# Designing a minibinder against a GntR family transcriptional regulator

The target was a transcriptional regulator of the GntR family.

Target sequence: MRRLLPVKLDNYKPLRDVVFESLREAIIKGILKPGERLMELQLAEELGVSRTPVREALRKLELEGLVVMLPRRGAYVAGLSAKDIADIFEVRAALEALAAGLAAERITEEELEALERSLVELAEVMETNDLEAIVSLDTRFHEIIYRASRNDRLVQIISNLQDQIHRFRLTTLSRPGRTRETIEEHKKIVEAISERQAELAAQLAREHIENAESNLLASLLQEGENDSRDSAGRRPQ

Starting binder sequence: SRRRRFLRRLENAAKAVKGNPELLSQVREIKRQFLENPDDPDVFEEVEQQLYRLIDRIMLRAARSGGSFFFLFLLFS

Co-folded model of the target and the binder:
């Protein structure tokens, strides 16, 4: 006799728990995006329930850190803390160093040509204000290196960590002077890989990720400071 | 090393808040505490947490004041 529990809208759970699980999954899957305002009436309408189970679910989500309640502003999908970002970048630095080191040993001539073309394209787009194009091309540049490592598990793990950062729309590219420094960092990594210098490639990749983290944290401080001054009232010209 | 990288983060943070004397003072105090005991791992952990809390507070304050960027705090316990 089979003992599979039905996965249906069922009578075995309070409505607030069904709503909680639905909202939690939507947050985890990115349907409800980080920083998105969560309006009780709108969510109730979308879910086909009253506001009470939605409010209860949002409070439970807040207790679990997936939602933040802001006075006079309401509920929002939580973002990453500064510590979460630092923790992610610490792991990234180690893994991307490994990927670059392996890539230096294993990259084919065809892949190296693609990496060099990707560097040129990235340098060109970094001269623009098209942030989405910059992030996309930076991701593709690094993906060539990850695949050249010939370690599929490593590629998947790095991609997951990058998705966590990208889902929150965080970028390490924030200031004009930093763009040139970033391009030079990319060039040095490509040079080390082309010369098959595995230890140097790993060191440069690690430093690149560490620099990216420092820049991201500084830009968050700058953006937070600018928004605070705007909200407290702009000073006269 | 990790300590050298942390010092770089503090220097970048100070640049980012140079227009706010209160925040700059807080970043400089964190740096001062670190430099007085740079080899003590308990001090290092404490000053790292102070920097993270400072960033989180600034982002939360901006969000409460009507800022338009992503909220950057997540307290998973």
């Amino acid at each position: 006799m089979r003992r599979l529990l039905p996965v249906k809208l069922d009578n075995y759970k309070p409505l607030r728990d069904v709503v909680f699980e639905s909202l939690r999954e939507a947050i985890i899957k990115g349907i409800l995006k980080p920083g998105e305002r969560l309006m009780e009436l709108q969510l109730a309408e979308e879910l086909g329930v009253s506001r009470t189970p939605v409010r209860e679910a949002l409070r439970k989500l807040e207790l679990e850190g997936l939602v933040v309640m802001l006075p006079r502003r309401g509920a929002y999908v939580a973002g990453l803390s500064a510590k979460d970002i630092a923790d992610i970048f610490e792991v990234r630095a180690a893994l991307e160093a490994l990927a670059a080191g392996l890539a230096a040993e294993r990259i084919t001539e065809e892949e190296l040509e693609a990496l060099e073309r990707s560097l040129v394209e990235l340098a060109e787009v970094m001269e623009t204000n098209d942030l989405e194009a910059i992030v996309s091309l930076d991701t593709r540049f690094h993906e060539i290196i990850y695949r050249a490592s010939r370690n599929d598990r490593l590629v998947q793990i790095i991609s997951n960590l990058q998705d966590q950062i990208h889902r929150f729309r965080l970028t390490t590219l924030s200031r004009p002077g930093r763009t040139r420094e970033t391009i030079e960092e990319h060039k040095k990594i490509v040079e080390a890989i082309s010369e098959r210098q595995a230890e140097l490639a790993a060191q440069l990749a690690r430093e690149h990720i560490e620099n990216a983290e420092s820049n991201l944290l500084a830009s968050l401080l700058q953006e937070g400071e600018n928004d605070s001054r705007d909200s407290a009232g702009r000073r006269p010209q | 090393s990790r300590r050298r990288r942390f010092l770089r983060r503090l220097e970048n943070a100070a640049k980012a808040v140079k227009g706010n004397p209160e925040l700059l003072s807080q970043v400089r105090e964190i740096k001062r505490q670190f430099l007085e005991n740079p080899d003590d791992p308990d001090v290092f952990e404490e000053v790292e947490q102070q920097l993270y809390r400072l960033i989180d507070r600034i982002m939360l304050r901006a969000a409460r004041s009507g800022g338009s960027f992503f909220f950057l705090f997540l307290l998973f316990s």

All structures were computed, and whether a change helped or hindered binding was a prediction that no measurement confirmed.

## The binder's helices and the target's helical face

The variant R8N+R61T+F71S ranked level with the parent sequence, meaning the best design so far. Binder position 8 lost its hydrogen bond to target Asn211, while Thr61 and Ser71 replaced residues with little or no contact. The binder shifted, and the parent sequence was kept.

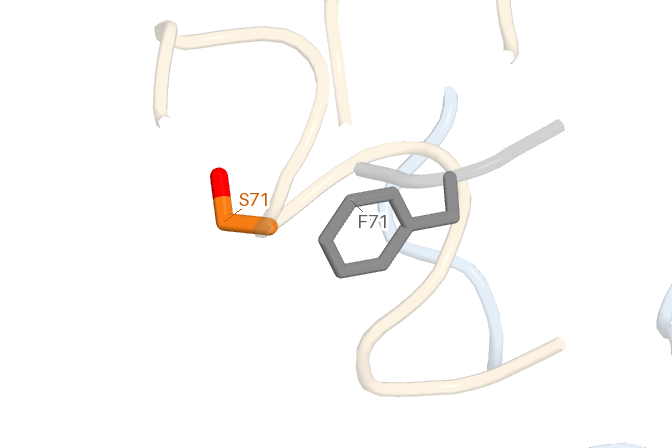
F71S, with no target residue near enough to draw; close-ups show old side chains in gray, new ones in orange and target residues in blue. Only one of the repeated predictions is pictured each time, with dashes for its possible hydrogen bonds; some don't hold up in repeat predictions, and the text doesn't count them.

R8K alone also left predicted affinity about the same and was not retained. Lysine preserved the positive charge and the hydrogen bond to target Asn211, despite a shift in the binder's position.

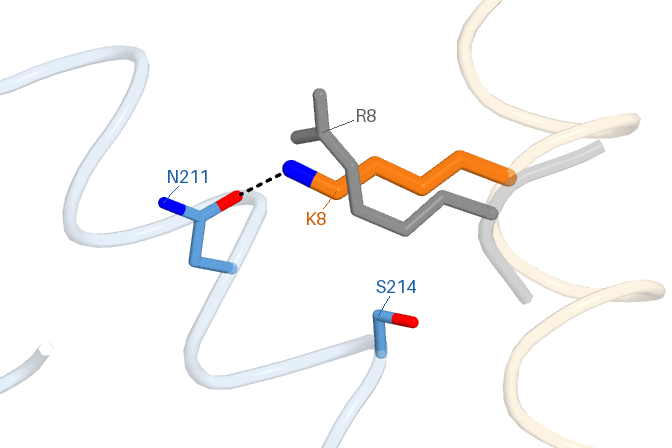
R8K with target Asn211 and Ser214.

With D56H, predicted binding was weaker, and the replacement was dropped. Binder Asp56 had rested against target Ser81 and hydrogen-bonded to the backbone of Ala82. A carboxylate suits the exposed backbone amides at the start of a helix, and histidine probably substituted poorly, although this variant could not be placed reliably on the target.

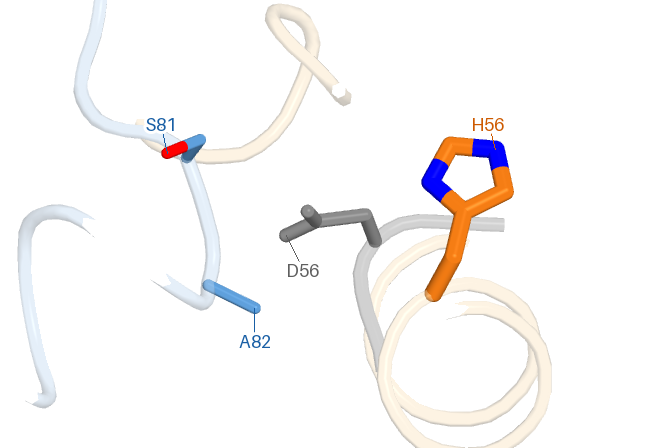
D56H with target Ser81 and Ala82.

R64E+F69S+F73V ranked higher and became the parent sequence. Binder Glu64 only grazed target Arg73, Ser69 gave up the phenylalanine's packing on target Glu223, Gly224 and Asp227, and Val73 made no lasting contact. Removing a positive charge near an arginine may have helped, but the contacts did not explain the gain.

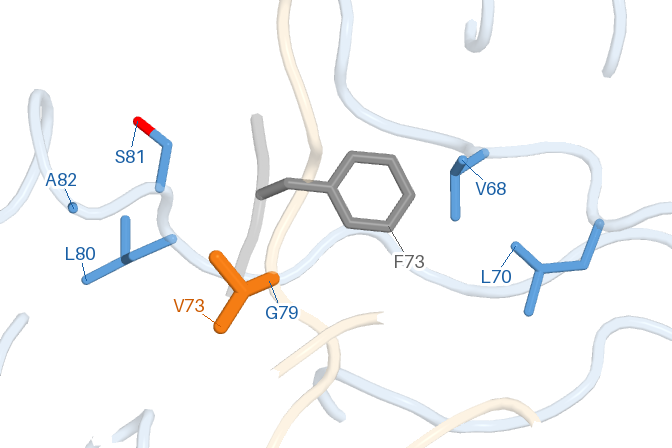
F73V with target Val68, Leu70 and Gly79 through Ala82.

Predicted affinity increased with R9W, which was carried forward. Binder Arg9 had formed a salt bridge with target Glu213 and lain against Ser214 and Leu217. In a shifted complex, tryptophan covered target Ala82, Ile85, Ala86, Glu213 and Leu217. Burying this largely nonpolar patch under a broad ring plausibly outweighed the lost salt bridge.

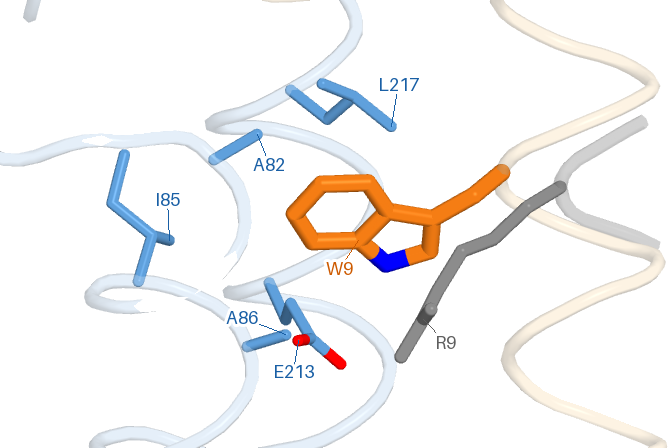
R9W with target Ala82, Ile85, Ala86, Glu213 and Leu217.

## The binder's tail and the helical contacts

The predicted effect of F71D+L75A was neutral, so neither replacement was kept. Binder Asp71 brushed target Arg169, and Ala75 settled against target Gly79 as the binder moved. Neither original side chain had been firmly engaged, which may explain the tolerance.

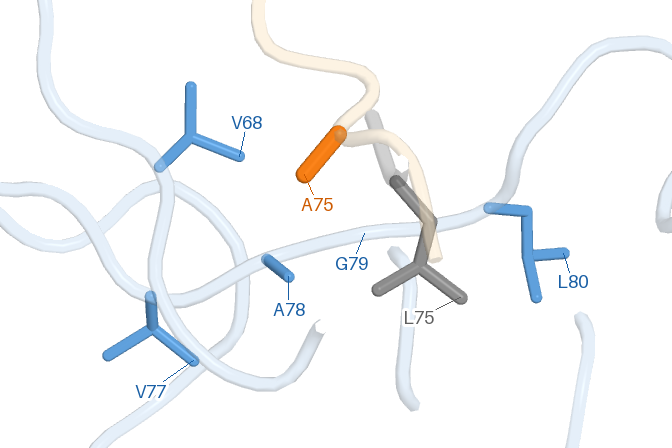
L75A with target Val68 and Val77 through Leu80.

A16K+L74V was expected to reduce affinity and was discarded. Binder Ala16 had packed on target Leu221, whereas lysine met Ala218 and Gln222 and hydrogen-bonded to the latter through its backbone. Position 74 remained loosely engaged. The binder shifted and its Trp9 left target Ala82, so the longer side chain at 16 may have unsettled the first helix.

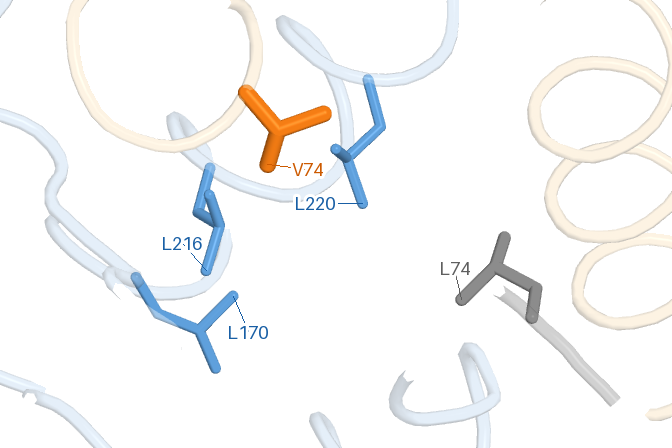
L74V with target Leu170, Leu216 and Leu220.

W9N+M59V+A62Y ranked alongside the parent sequence, which stayed in place. Binder Asn9 traded the tryptophan's broad packing for a hydrogen bond to target Ser214, Val59 scarcely reached target Leu220, and Tyr62 lay against target Asp227. New contacts in the shifted complex may have compensated, so tryptophan was evidently not indispensable.

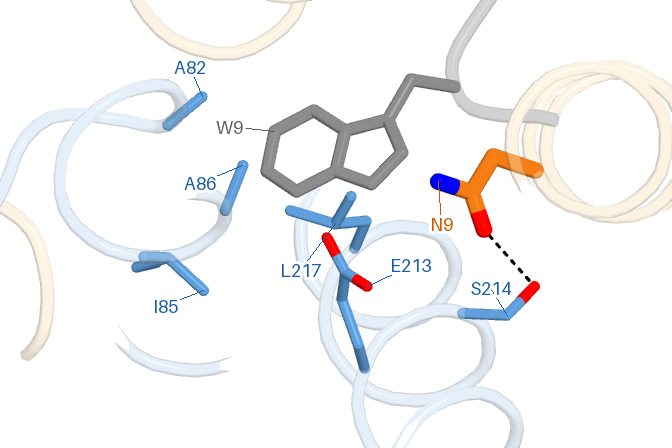
W9N with target Ala82, Ile85, Ala86, Glu213, Ser214 and Leu217.

For A13S+A16V+L74F, predicted binding was much weaker, and the variant was set aside. Binder Ser13 made only glancing contact, Val16 moved from target Leu221 to Ala218 and Gln222, and Phe74 formed a backbone hydrogen bond with target Ser81. Binder Trp9 again left target Ala82. Crowding along the first helix was a possible cause, though no replacement was tested alone.

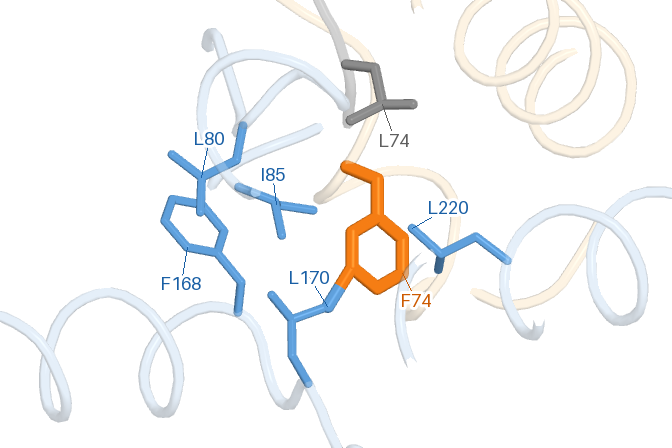
L74F with target Leu80, Ile85, Phe168, Leu170 and Leu220.

## The surfaces around target Ala82 and Ser214

The predicted effect of Y52L+L72N was positive, making this the parent sequence. Binder Leu52 kept the tyrosine's packing on target Ala82 and Lys83 but not Ala86, while Asn72 lightly touched target Arg169 and Thr171. The binder resettled, with its Arg8 and Trp9 engaging target Ser214. Trp9 left Ala82 here too, so that loss alone was a poor guide to outcome. The compact leucine may have allowed a better fit, but its contribution was not isolated.

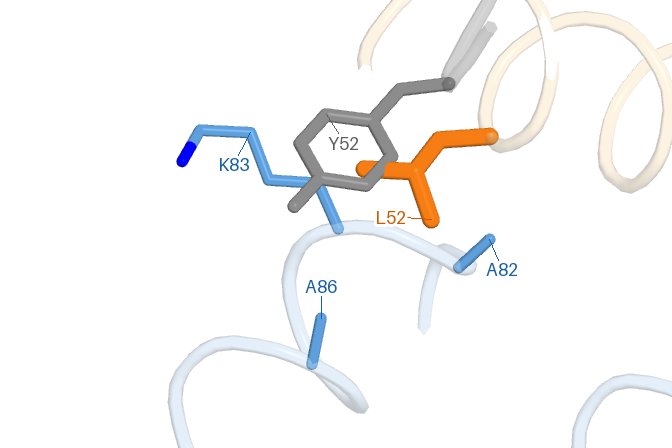
Y52L with target Ala82, Lys83 and Ala86.

A13K+A62R+F76N ranked far lower and was rejected. In the parent sequence, binder Ala13 lay near target Ala218 and Leu221, Ala62 packed on target Gly224, and Phe76 on target Ile134. No dependable arrangement emerged for the variant. Charge beside a nonpolar surface or loss of the phenylalanine could have mattered; bulk at 62 was less likely, since tyrosine had been tolerated there.

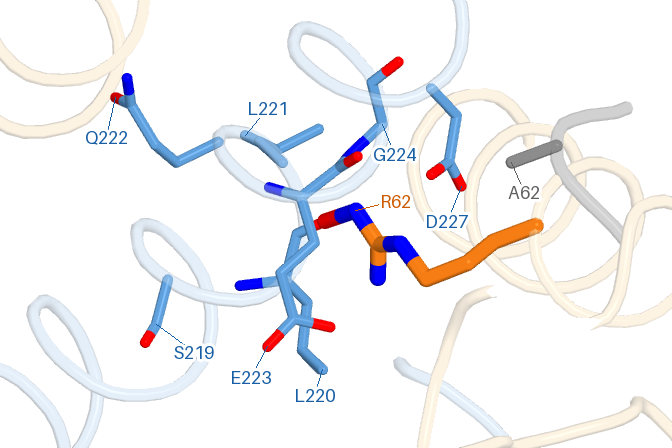
A62R with target Ser219 through Gly224 and Asp227.

Predicted affinity decreased with N12R+N20S+G67T, which was not kept. Binder Arg12 preserved the hydrogen bond to target Ser214 and added packing on Leu217 and Ala218, but brought positive charge close to target Arg175. Ser20 lost the asparagine's hydrogen bond and packing with target Glu225, and Thr67 made no stable contact. Repulsion and the lost bond were both plausible costs.

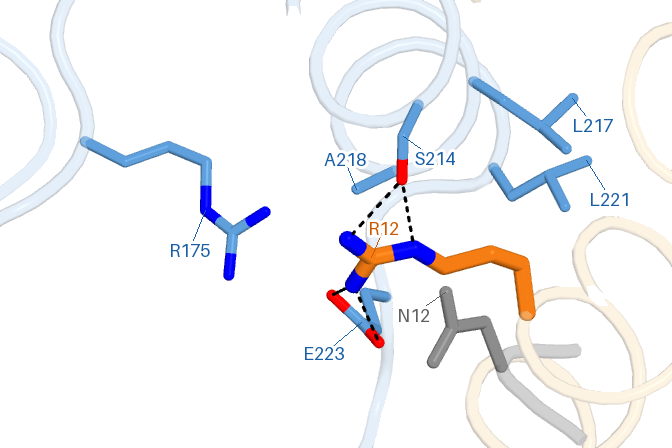
N12R with target Arg175, Ser214, Leu217 and Ala218.

L52D+E64G+L75Y was expected to reduce affinity sharply and was also dropped. Binder Asp52 retained contact with target Ala82 but lost Lys83, and Gly64 no longer reached target Pro71. Tyr75 hydrogen-bonded to target Arg92 and kept the leucine's contacts with Ile165 and Leu170, but lost Phe89. A charge replacing nonpolar packing, or a glycine loosening the binder's helix, may have outweighed the new bond.

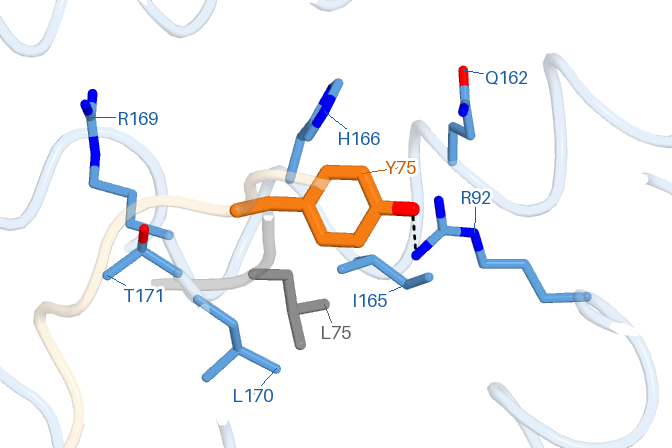
L75Y with target Arg92, Ile165, Arg169 and Leu170.

## The target's acidic helix end and nearby loops

With R4E+I58A+G66K, predicted binding was stronger, and all three replacements entered the parent sequence. Binder Glu4, like the arginine before it, had no persistent target contact. Ala58 still packed on target Leu221 but released Gly224. Lys66 formed salt bridges with target Glu223 and Asp227, where glycine had offered no side chain, and binder Ala62 and Phe70 gained packing on Glu223. Charge pairing was a likely contributor, although the replacements were not separated.

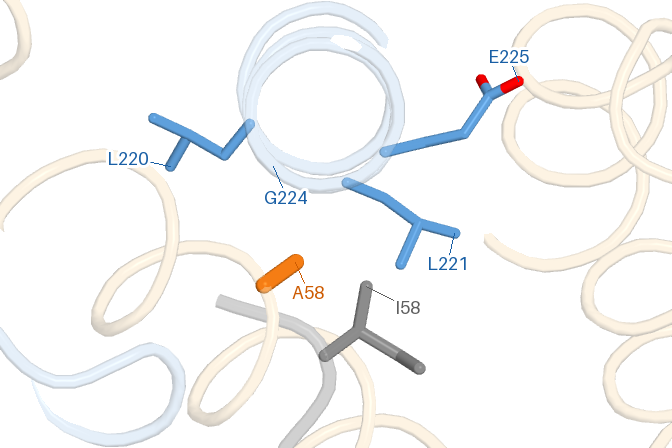
I58A with target Leu220, Leu221, Gly224 and Glu225.

D42E+S68F made no appreciable difference to predicted affinity and was not adopted. Binder position 42 stayed off the interface. Phe68 gained packing on target Gly35 and Glu36, perhaps offset by binder Lys66 losing its salt bridge with target Asp227.

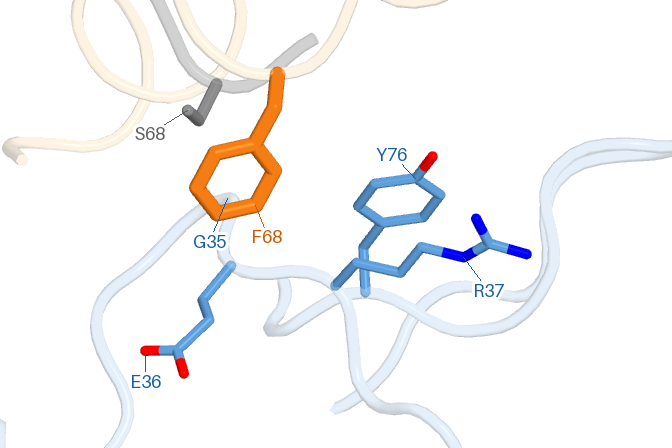
S68F with target Gly35, Glu36, Arg37 and Tyr76.

L74Y ranked about the same, leaving the parent sequence unchanged. Binder Leu74 had formed backbone hydrogen bonds with target Thr171 and Thr172, whereas tyrosine merely skimmed Phe168. Binder Arg8 gained a hydrogen bond to target Asn211. The tail's pairing at this position therefore seemed dispensable.

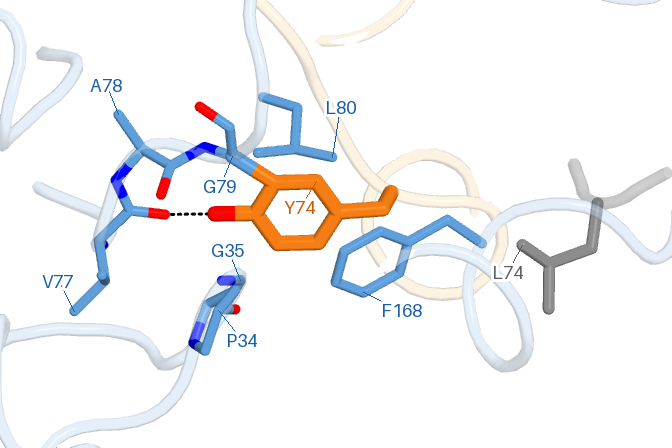
L74Y with target Pro34, Gly35, Val77 through Leu80 and Phe168.

The predicted effect of E64D+L74Y+F76M was likewise neutral, and it was not taken up. Binder Asp64 gained a salt bridge with target Arg73, while Tyr74 again lost the backbone pairing. Met76 only grazed target Asp138, giving up the phenylalanine's packing there and on Met126 and Ile134. Gains and losses may have cancelled.

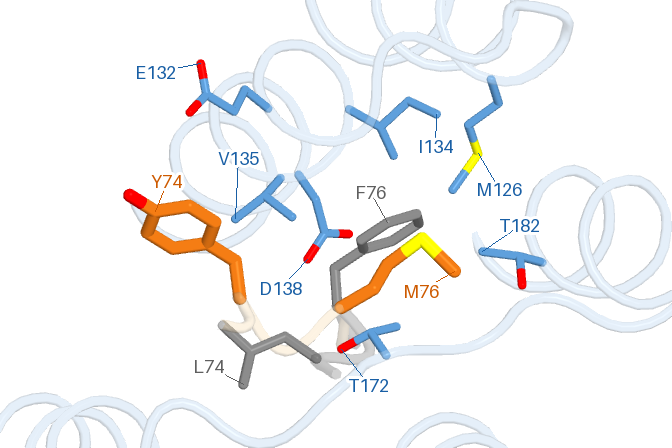
L74Y+F76M with target Met126, Ile134, Asp138 and Thr172.

## What the predictions favored at this interface

The best design carried R4E+R9W+Y52L+I58A+R64E+G66K+F69S+L72N+F73V. It ranked far higher than the starting binder, and its interface was predicted with confidence.

Final binder sequence: SRRERFLRWLENAAKAVKGNPELLSQVREIKRQFLENPDDPDVFEEVEQQLLRLIDRAMLRAAESKGSSFFNVLLFS

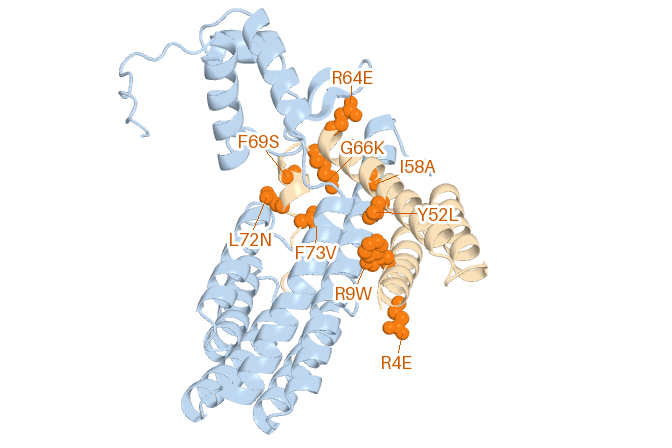
The final complex, with the target in pale blue, the binder in pale orange and side chains that differed from the start as orange spheres.

The predictions favored nonpolar coverage of target Ala82, Ala86, Leu217, Leu220 and Leu221, supplied by binder Trp9, Val17, Leu52, Leu54, Ile55, Ala58 and Met59. Of these, only Trp9 was shown to improve the ranking on its own. Small residues appeared to suit binder positions 13 and 16, since every variant enlarging either ranked lower, though always with other replacements.

Around this core, the models favored matched polar partners: binder Asp56 at the backbone of target Ala82, Asn12 at target Ser214, Asn20 beside target Glu225, and positive residues at binder positions 5, 8 and 66 facing target Glu213, Glu210 and the Glu223/Asp227 pair. In the binder's tail, Phe76 covered target Met126 and Ile134, but contacts in this region varied between models and were less dependable guides.

The predictions argued against histidine at binder position 56. More tentatively, because the evidence came from combined replacements, they disfavored charge at 13 or 52, a positive side chain at 12 near target Arg175, glycine at 64 and a small polar residue at 76.